Designing a minibinder against Cmr5

A histidine stands out on one helix of Cmr5, offering a ring and hydrogen-bonding nitrogens amid methionines, leucines and alanines. The protein, from Arachnia propionica, belongs to a type III-B CRISPR system. Every structure and every statement about binding here comes from computational prediction, not measurement.

The target sequence is MIETLSQQRITLAHDLVSSRLNRAEATVYGRLCHRFPMMVMQGGLLAAVLFISSKSTGSDERAKAHRAILADVARILKLDESGVVSALTRQQDALKLMAWTHEVLHTWAMMRRFAVSILKVESGGDDDGEGA

The starting binder, 75 residues long, is MDRAIRELAEKYRKIFRVMGNGGSAEKFLRYLEEFLRLIRRLLRNPDLSPEDREILRRFWRYFSEEYRDYAARSQ

The predicted pose of the binder on its target:
């Protein structure tokens, strides 16, 4: 049985979020799952990824969560994890960037649901403040 | 052509902004209409690559369905 594209997105989103269950960074990662798609909608995919990358160095839980977001983008777009920023920076075809943005946003809509159901991290309006 | 495609990408991001703010149904439908009209204009261009044409067709199908579903609920 061949999965539809929607089913493939749901399966991928589930696998990505569940792989962070019981990790030290799980709560920060779950908060980022709610914030990242908003960042993409506000400033575009490249700007959002650059911001996440700027906070992804180090050994603390926060840096690990930001690296997990980058790894998820790489998985969704079928890019090498180490090359996701470079690939986005080099992509000059605006329509292809729009298609990539579409895949990210639609997969992340499911990831937000799994962040609630699997990681038990709510969207939390007031707690979303700084830090992104 | 490149300018029209960049305008399309900008309108795409604005659609999600309007949805996230809980804005008026009329404003959301108006943005979808503009987005769909631009896609249709681009699809009439014979110089589109097959890859770009397929991307635009997928977006047309998806957002036409969204428009019809949302317009039906608004009436």
């Amino acid at each position: 049985m061949i999965e539809t594209l929607s089913q493939q997105r749901i399966t991928l989103a589930h696998d990505l979020v569940s792989s962070r269950l019981n990790r030290a960074e799980a709560t920060v990662y779950g908060r980022l799952c709610h914030r990242f798609p908003m960042m993409v909608m506000q400033g575009g995919l490249l700007a959002a990824v650059l911001f996440i990358s700027s906070k992804s160095t180090g050994s603390d839980e926060r840096a690990k969560a930001h690296r997990a977001i980058l790894a998820d983008v790489a998985r969704i777009l079928k890019l090498d994890e180490s090359g996701v920023v470079s690939a986005l920076t080099r992509q000059q075809d605006a329509l292809k960037l729009m298609a990539w943005t579409h895949e990210v946003l639609h997969t992340w809509a499911m990831m937000r649901r799994f962040a609630v159901s699997i990681l038990k991290v709510e969207s939390g309006g007031d707690d979303d403040g700084e830090g992104a | 052509m490149d300018r029209a495609i960049r305008e399309l990408a900008e309108k795409y991001r604005k659609i999600f902004r309007v949805m996230g703010n809980g804005g008026s149904a009329e404003k959301f439908l108006r943005y979808l209409e503009e987005f769909l009209r631009l896609i249709r204009r681009l699809l009439r261009n014979p110089d589109l690559s097959p890859e770009d044409r397929e991307i635009l067709r997928r977006f047309w199908r998806y957002f036409s369905e969204e428009y019809r579903d949302y317009a039906a609920r608004s009436q």

That histidine is the target's H102. Initially, the binder's first helix lays I5, L8, A9, Y12 and F16 along target A94, L95, M98, T101, H102, L105 and M41. Its third helix adds I55, L56, F59 and Y62, covering a strip from target L95 to H106, while binder E51 forms a salt bridge with target K96. Each mutant is compared with the current lead, beginning with this design.

1. What happens with F to E at position 16 and F to Y at position 63? The mutant is predicted to bind far better and becomes the current lead. In the binder's third helix, F63 had no steady contact, whereas Y63 rests against target H102 and hydrogen-bonds to it, as its added hydroxyl allows. E16 keeps the contact with target M41 but gives up L105. Elsewhere, binder N21 gains a hydrogen bond to target Q42 and binder F35 reaches M98, while I5 leaves target A94 and Y12 loses its bond to H102. Neither mutation can be credited alone.

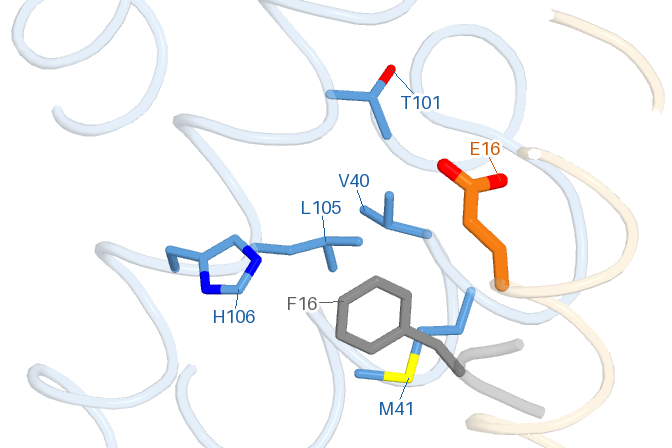
F to E at position 16 near target M41, T101 and L105, with the old side chain gray, the new one orange and target residues blue. Here and below, any dashes link polar atoms that lie close in one sampled model; a bond that most other predictions lack is treated as absent in the text.

2. How does E to D at position 51 fare alongside Y to A at position 63? Computed binding is about the same, so the current lead stays. The shorter D51 loses the salt bridge to target K96, A63 no longer reaches target H102, and binder Y62 drops its hydrogen bond to target H106. The contacts do not explain why this costs so little, but they suggest that none of these interactions is essential.

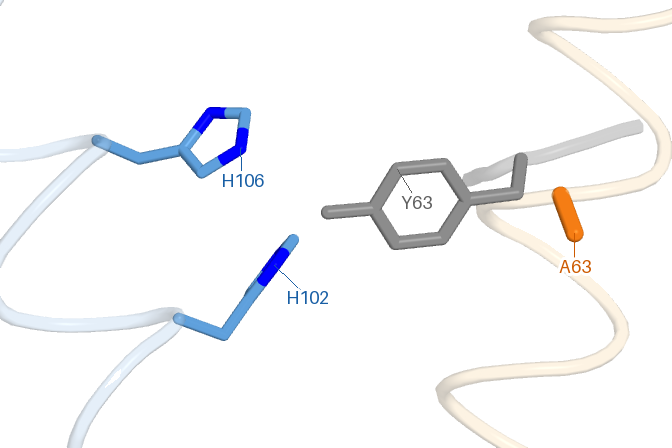
Y to A at position 63, with target H102 and H106.

3. What does A to V at position 9 do by itself? It comes out ahead in the prediction and is carried forward. This first-helix alanine only grazed target A94 and M98, but valine sits firmly against M98. Its two extra carbons probably fill a small hydrophobic gap, and the gain comes even though binder N21 loses its hydrogen bond to target Q42.

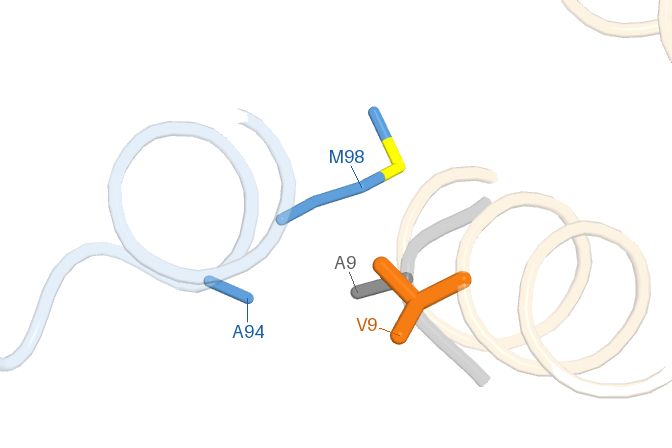
A to V at position 9, beside target A94 and M98.

4. What follows from L to V at position 8 with E to Y at position 16? Computed binding goes up, and both mutations enter the current lead. L8 was brushing target L95 and M98, whereas V8 nestles against M98. E16, by now touching only target L105, gives way to a ring that spans M41, T101 and L105, a plausible match for that largely nonpolar patch. Binder Y12 loses a hydrogen bond to the backbone of target H102. The two mutations' shares are unresolved.

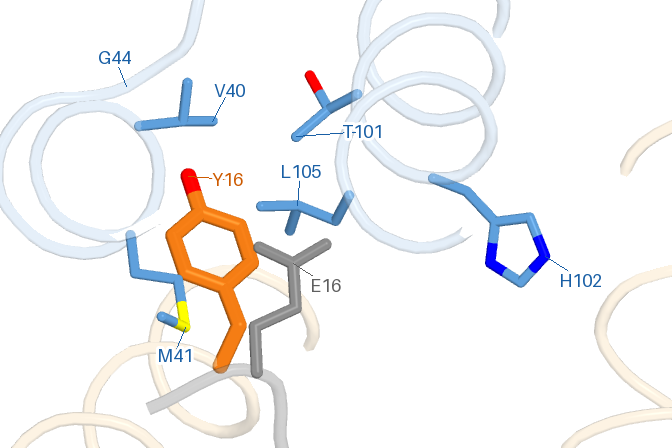
E to Y at position 16, among target M41, T101, H102 and L105.

5. How does the third helix take D to L at position 52 and I to P at position 55? The mutant is predicted to bind far worse and is dropped. No reliable bound arrangement emerges. D52 lay against target L95, near the like-charged D93, and I55 covered target L95, K96 and A99. Proline lacks the backbone NH that a helix needs, so it is the likelier culprit and could mask any benefit of removing the charge.

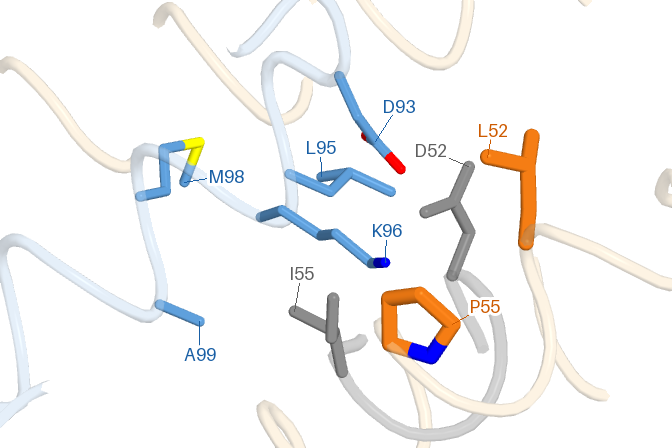
I to P at position 55 and D to L at position 52, with target D93, L95, K96 and A99.

6. What about V to E at position 9 with Y to T at position 63? This pair is strongly disfavored by the calculation and is not kept. V9 touched target A94 and M98, but E9 holds only A94. T63 loses target H102, and binder I55 slips off target A99. Since alanine at 63 was tolerated in mutant 2, suspicion falls mainly on placing a carboxylate beside the hydrophobic M98.

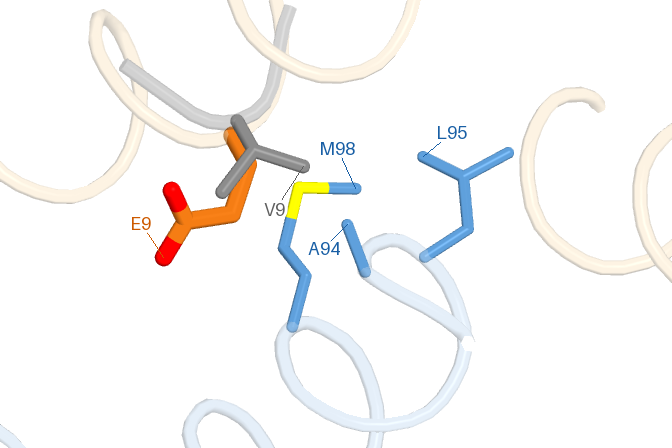
V to E at position 9, near target A94, L95 and M98.

7. Where do V to I at position 9 and R to H at position 17 leave the design? It comes out behind in the prediction, and the current lead stands. I9 adds target L95 to valine's A94 and M98, while H17, like the arginine, only skims target M41 and Q42. Binder Y16 loses target T101. The larger residue at 9 may nudge the helix out of place, though the mutation at 17 could also be responsible.

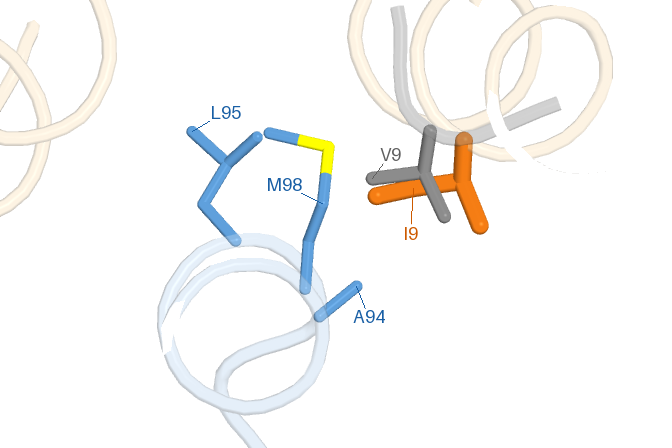
V to I at position 9, with target A94, L95 and M98.

8. What is the effect of V to Y at position 8 with I to L at position 55? Computed binding falls sharply, so both are discarded. The model cannot place this binder with confidence. V8 had rested on target M98, and I55 on L95, K96 and A99. Tyrosine may be too bulky for its spot, or leucine's different branching may fit poorly, and the pair cannot separate these possibilities.

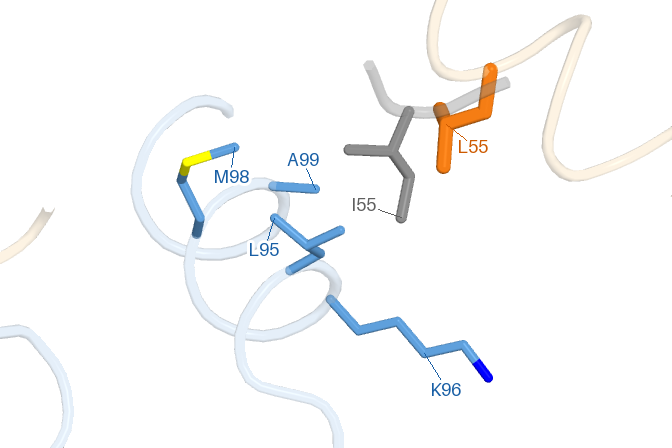
I to L at position 55, laid onto the current lead's pose beside target L95, K96 and A99.

9. How do I to W at position 5 and F to I at position 59 perform? The mutant lands far behind in the prediction and is set aside. It has no dependable docked position. In the current lead, I5 meets target L95, and F59 lies across target M98, A99 and H102. Tryptophan may crowd one end of the interface, while isoleucine removes a broad, flat ring from its middle.

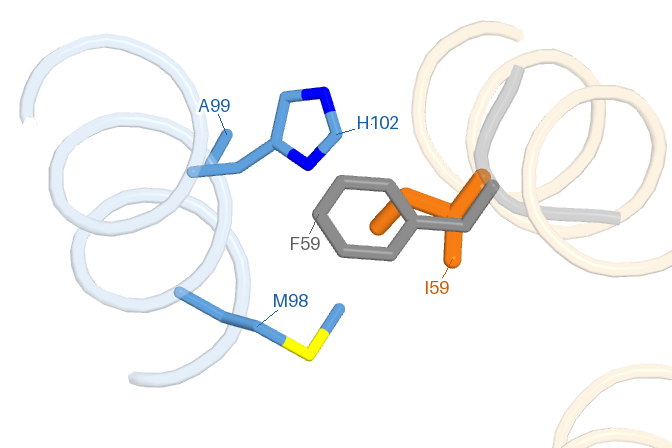
F to I at position 59, superimposed on the current lead's pose near target M98, A99 and H102.

10. What comes of V to F at position 9 with Y to D at position 16? Predicted binding is far worse, and the current lead is retained. The placement is too uncertain to give new contacts. Phenylalanine probably overfills valine's space by target A94 and M98, and the short, charged aspartate seems unable to cover M41, T101 and L105 as tyrosine did. Charge alone is a weak explanation, since glutamate occupied position 16 in mutant 1.

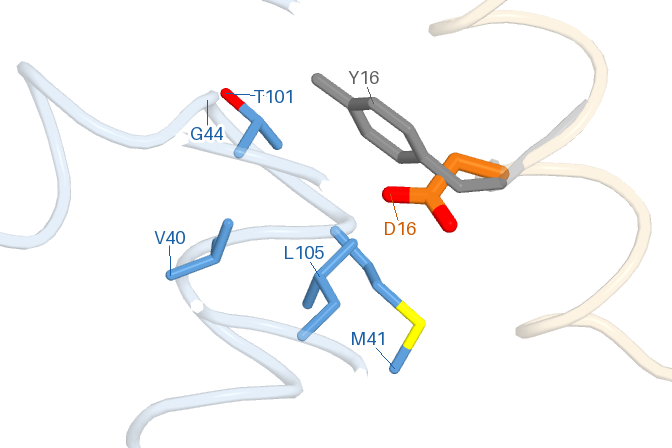
Y to D at position 16, overlaid on the current lead's pose with target M41, T101 and L105.

11. What if R to G at position 17 accompanies I to V at position 55? The calculation heavily disfavors the mutant, and it goes no further. G17 loses the arginine's faint touch on target M41 and Q42. V55 keeps target L95 and A99 but not K96, and binder Y16 leaves target T101. These losses look modest for such a drop, so glycine's tendency to loosen a helix may contribute.

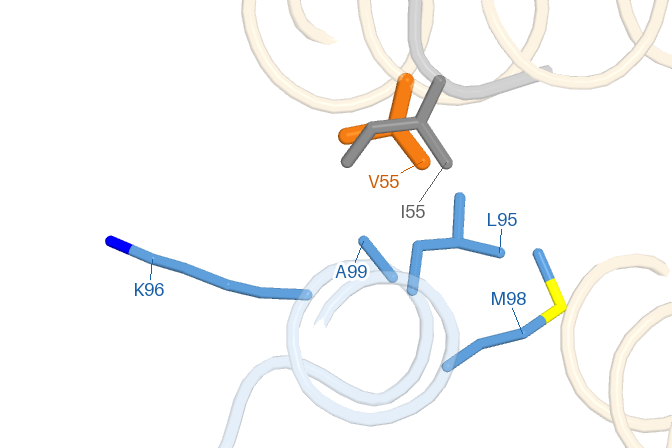
I to V at position 55, with target L95, K96, M98 and A99.

12. How does F to M at position 35 combine with Y to H at position 63? Computed binding goes down steeply, and neither mutation is kept. F35 reached from the binder's second helix to target M98, which M35 no longer does steadily. H63 only grazes target H102, without tyrosine's hydrogen bond, and binder Y16 loses target T101. Given mutant 2, the missing ring at 35 is the stronger suspect, perhaps because it also braces the binder's own helices.

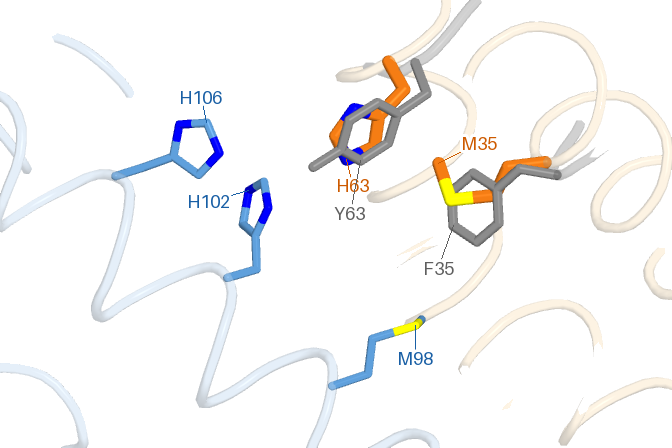
Y to H at position 63 and F to M at position 35, with target M98, H102 and H106.

13. What results from Y to F at position 12 and M to I at position 19? The mutant is favored by the calculation and becomes the current lead. F12 keeps tyrosine's contacts with target M98, T101 and H102, suggesting that the ring matters more than the hydroxyl. Further along the first helix, I19 settles against target M41, where methionine had no steady contact. Either mutation could supply the gain, which comes despite binder Y16 losing target T101.

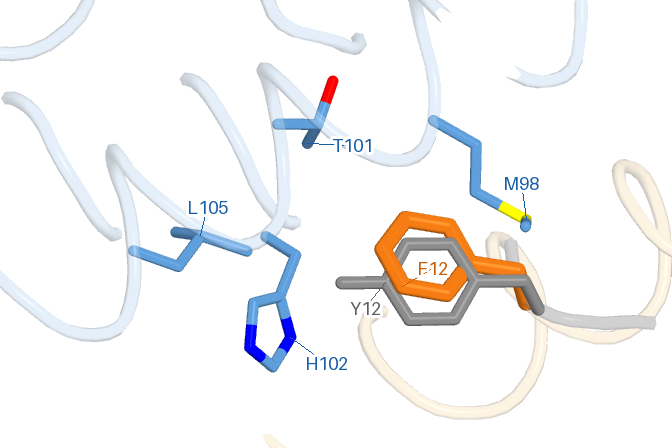
Y to F at position 12, among target M98, T101, H102 and L105.

14. What do N to W at position 21 and F to L at position 59 bring? The design is predicted to bind worse, so the current lead remains. N21, whose hydrogen bond to target Q42 is present again in the lead, becomes a tryptophan that merely leans on Q42. L59 keeps target M98 and H102 but loses A99. Together with mutant 9, this hints that position 59 prefers a ring, although neither mutant isolates it.

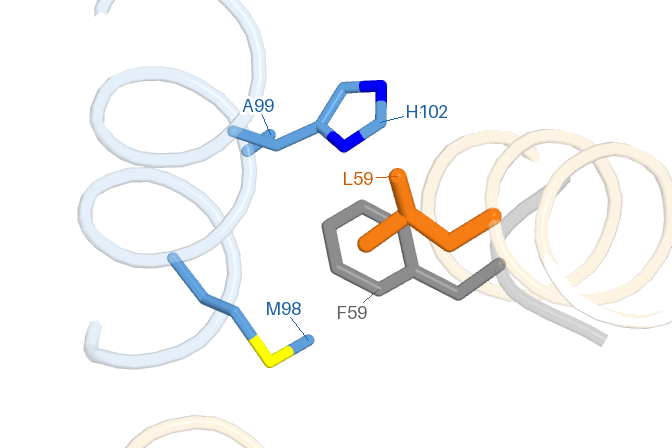
F to L at position 59, beside target M98, A99 and H102.

15. How does Y to H at position 16 do alone? Computed binding goes down, and tyrosine stays. Both residues touch target M41 and L105, so the contacts themselves do not explain the difference. The smaller, more polar histidine probably covers these hydrophobic side chains less well.

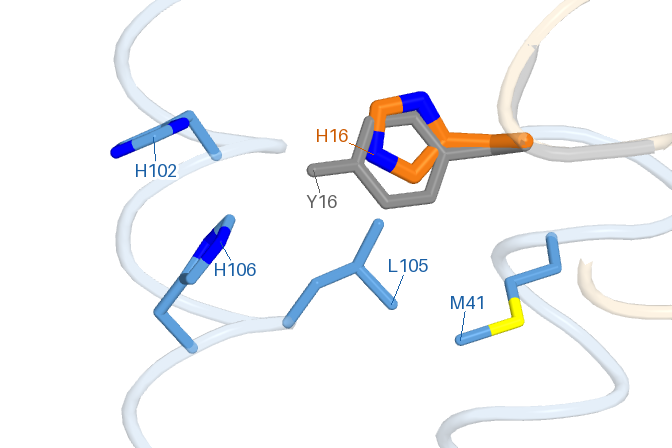
Y to H at position 16, with target M41, H102, L105 and H106.

16. What happens with R to Q at position 13 and N to A at position 21? The mutant comes out about level in the prediction and is not adopted. R13 hydrogen-bonded to the backbone of target G43, whereas Q13 just brushes M41, and A21 loses the bond to target Q42. These bonds at the rim seem to add little, perhaps because water can replace them.

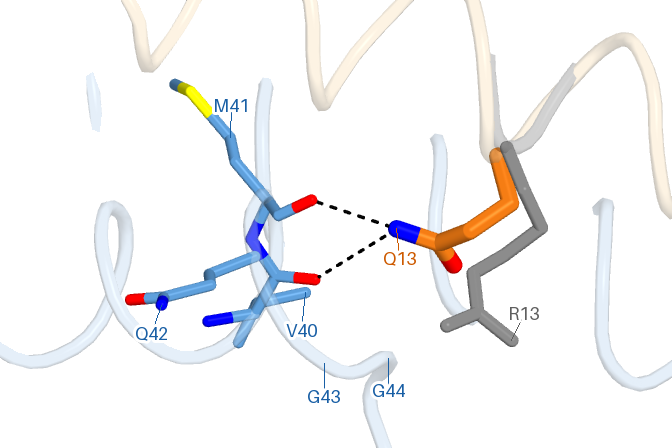
R to Q at position 13, near target M41, Q42 and G43.

The best design overall is mutant 13, which has a confidently modelled interface and is predicted to bind far better than the start. It carries V8, V9, F12, Y16, I19 and Y63.

Its sequence is MDRAIREVVEKFRKIYRVIGNGGSAEKFLRYLEEFLRLIRRLLRNPDLSPEDREILRRFWRYYSEEYRDYAARSQ

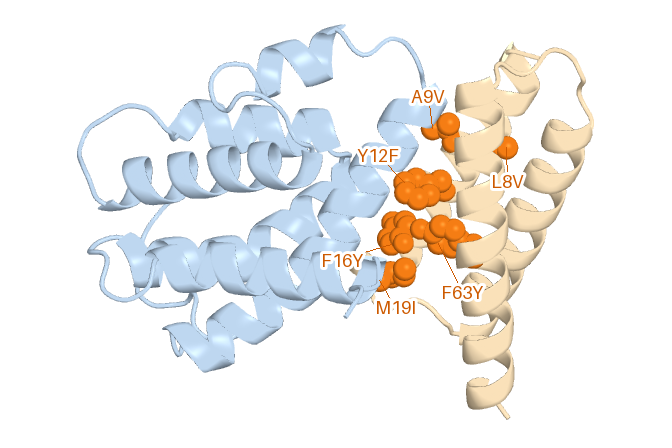
The final complex, with the target pale blue, the binder pale orange and the side chains that differ from the start as orange spheres.

For this target, the predictions favor hydrophobic coverage of the stretch from L95 to L105 and of nearby M41. Around target M98 and A94, they favor compact valines at binder positions 8 and 9, backed by F35. Around target H102, they favor aromatic rings at binder positions 12 and 59. Binder I5, I55 and L56 cover target L95, while Y16 and I19 cover M41, with tyrosine preferred to histidine at 16. Polar contacts from binder positions 13, 21, 51, 62 and 63 appear more negotiable.

The calculations argue against bulky rings at binder positions 5, 8 and 9, a carboxylate at 9, aspartate at 16, replacing F35, I55 or F59, and putting proline or glycine within the contacting helices. Those warnings all come from paired mutations, so each is less certain than the single-mutation preferences for valine at 9 and tyrosine at 16.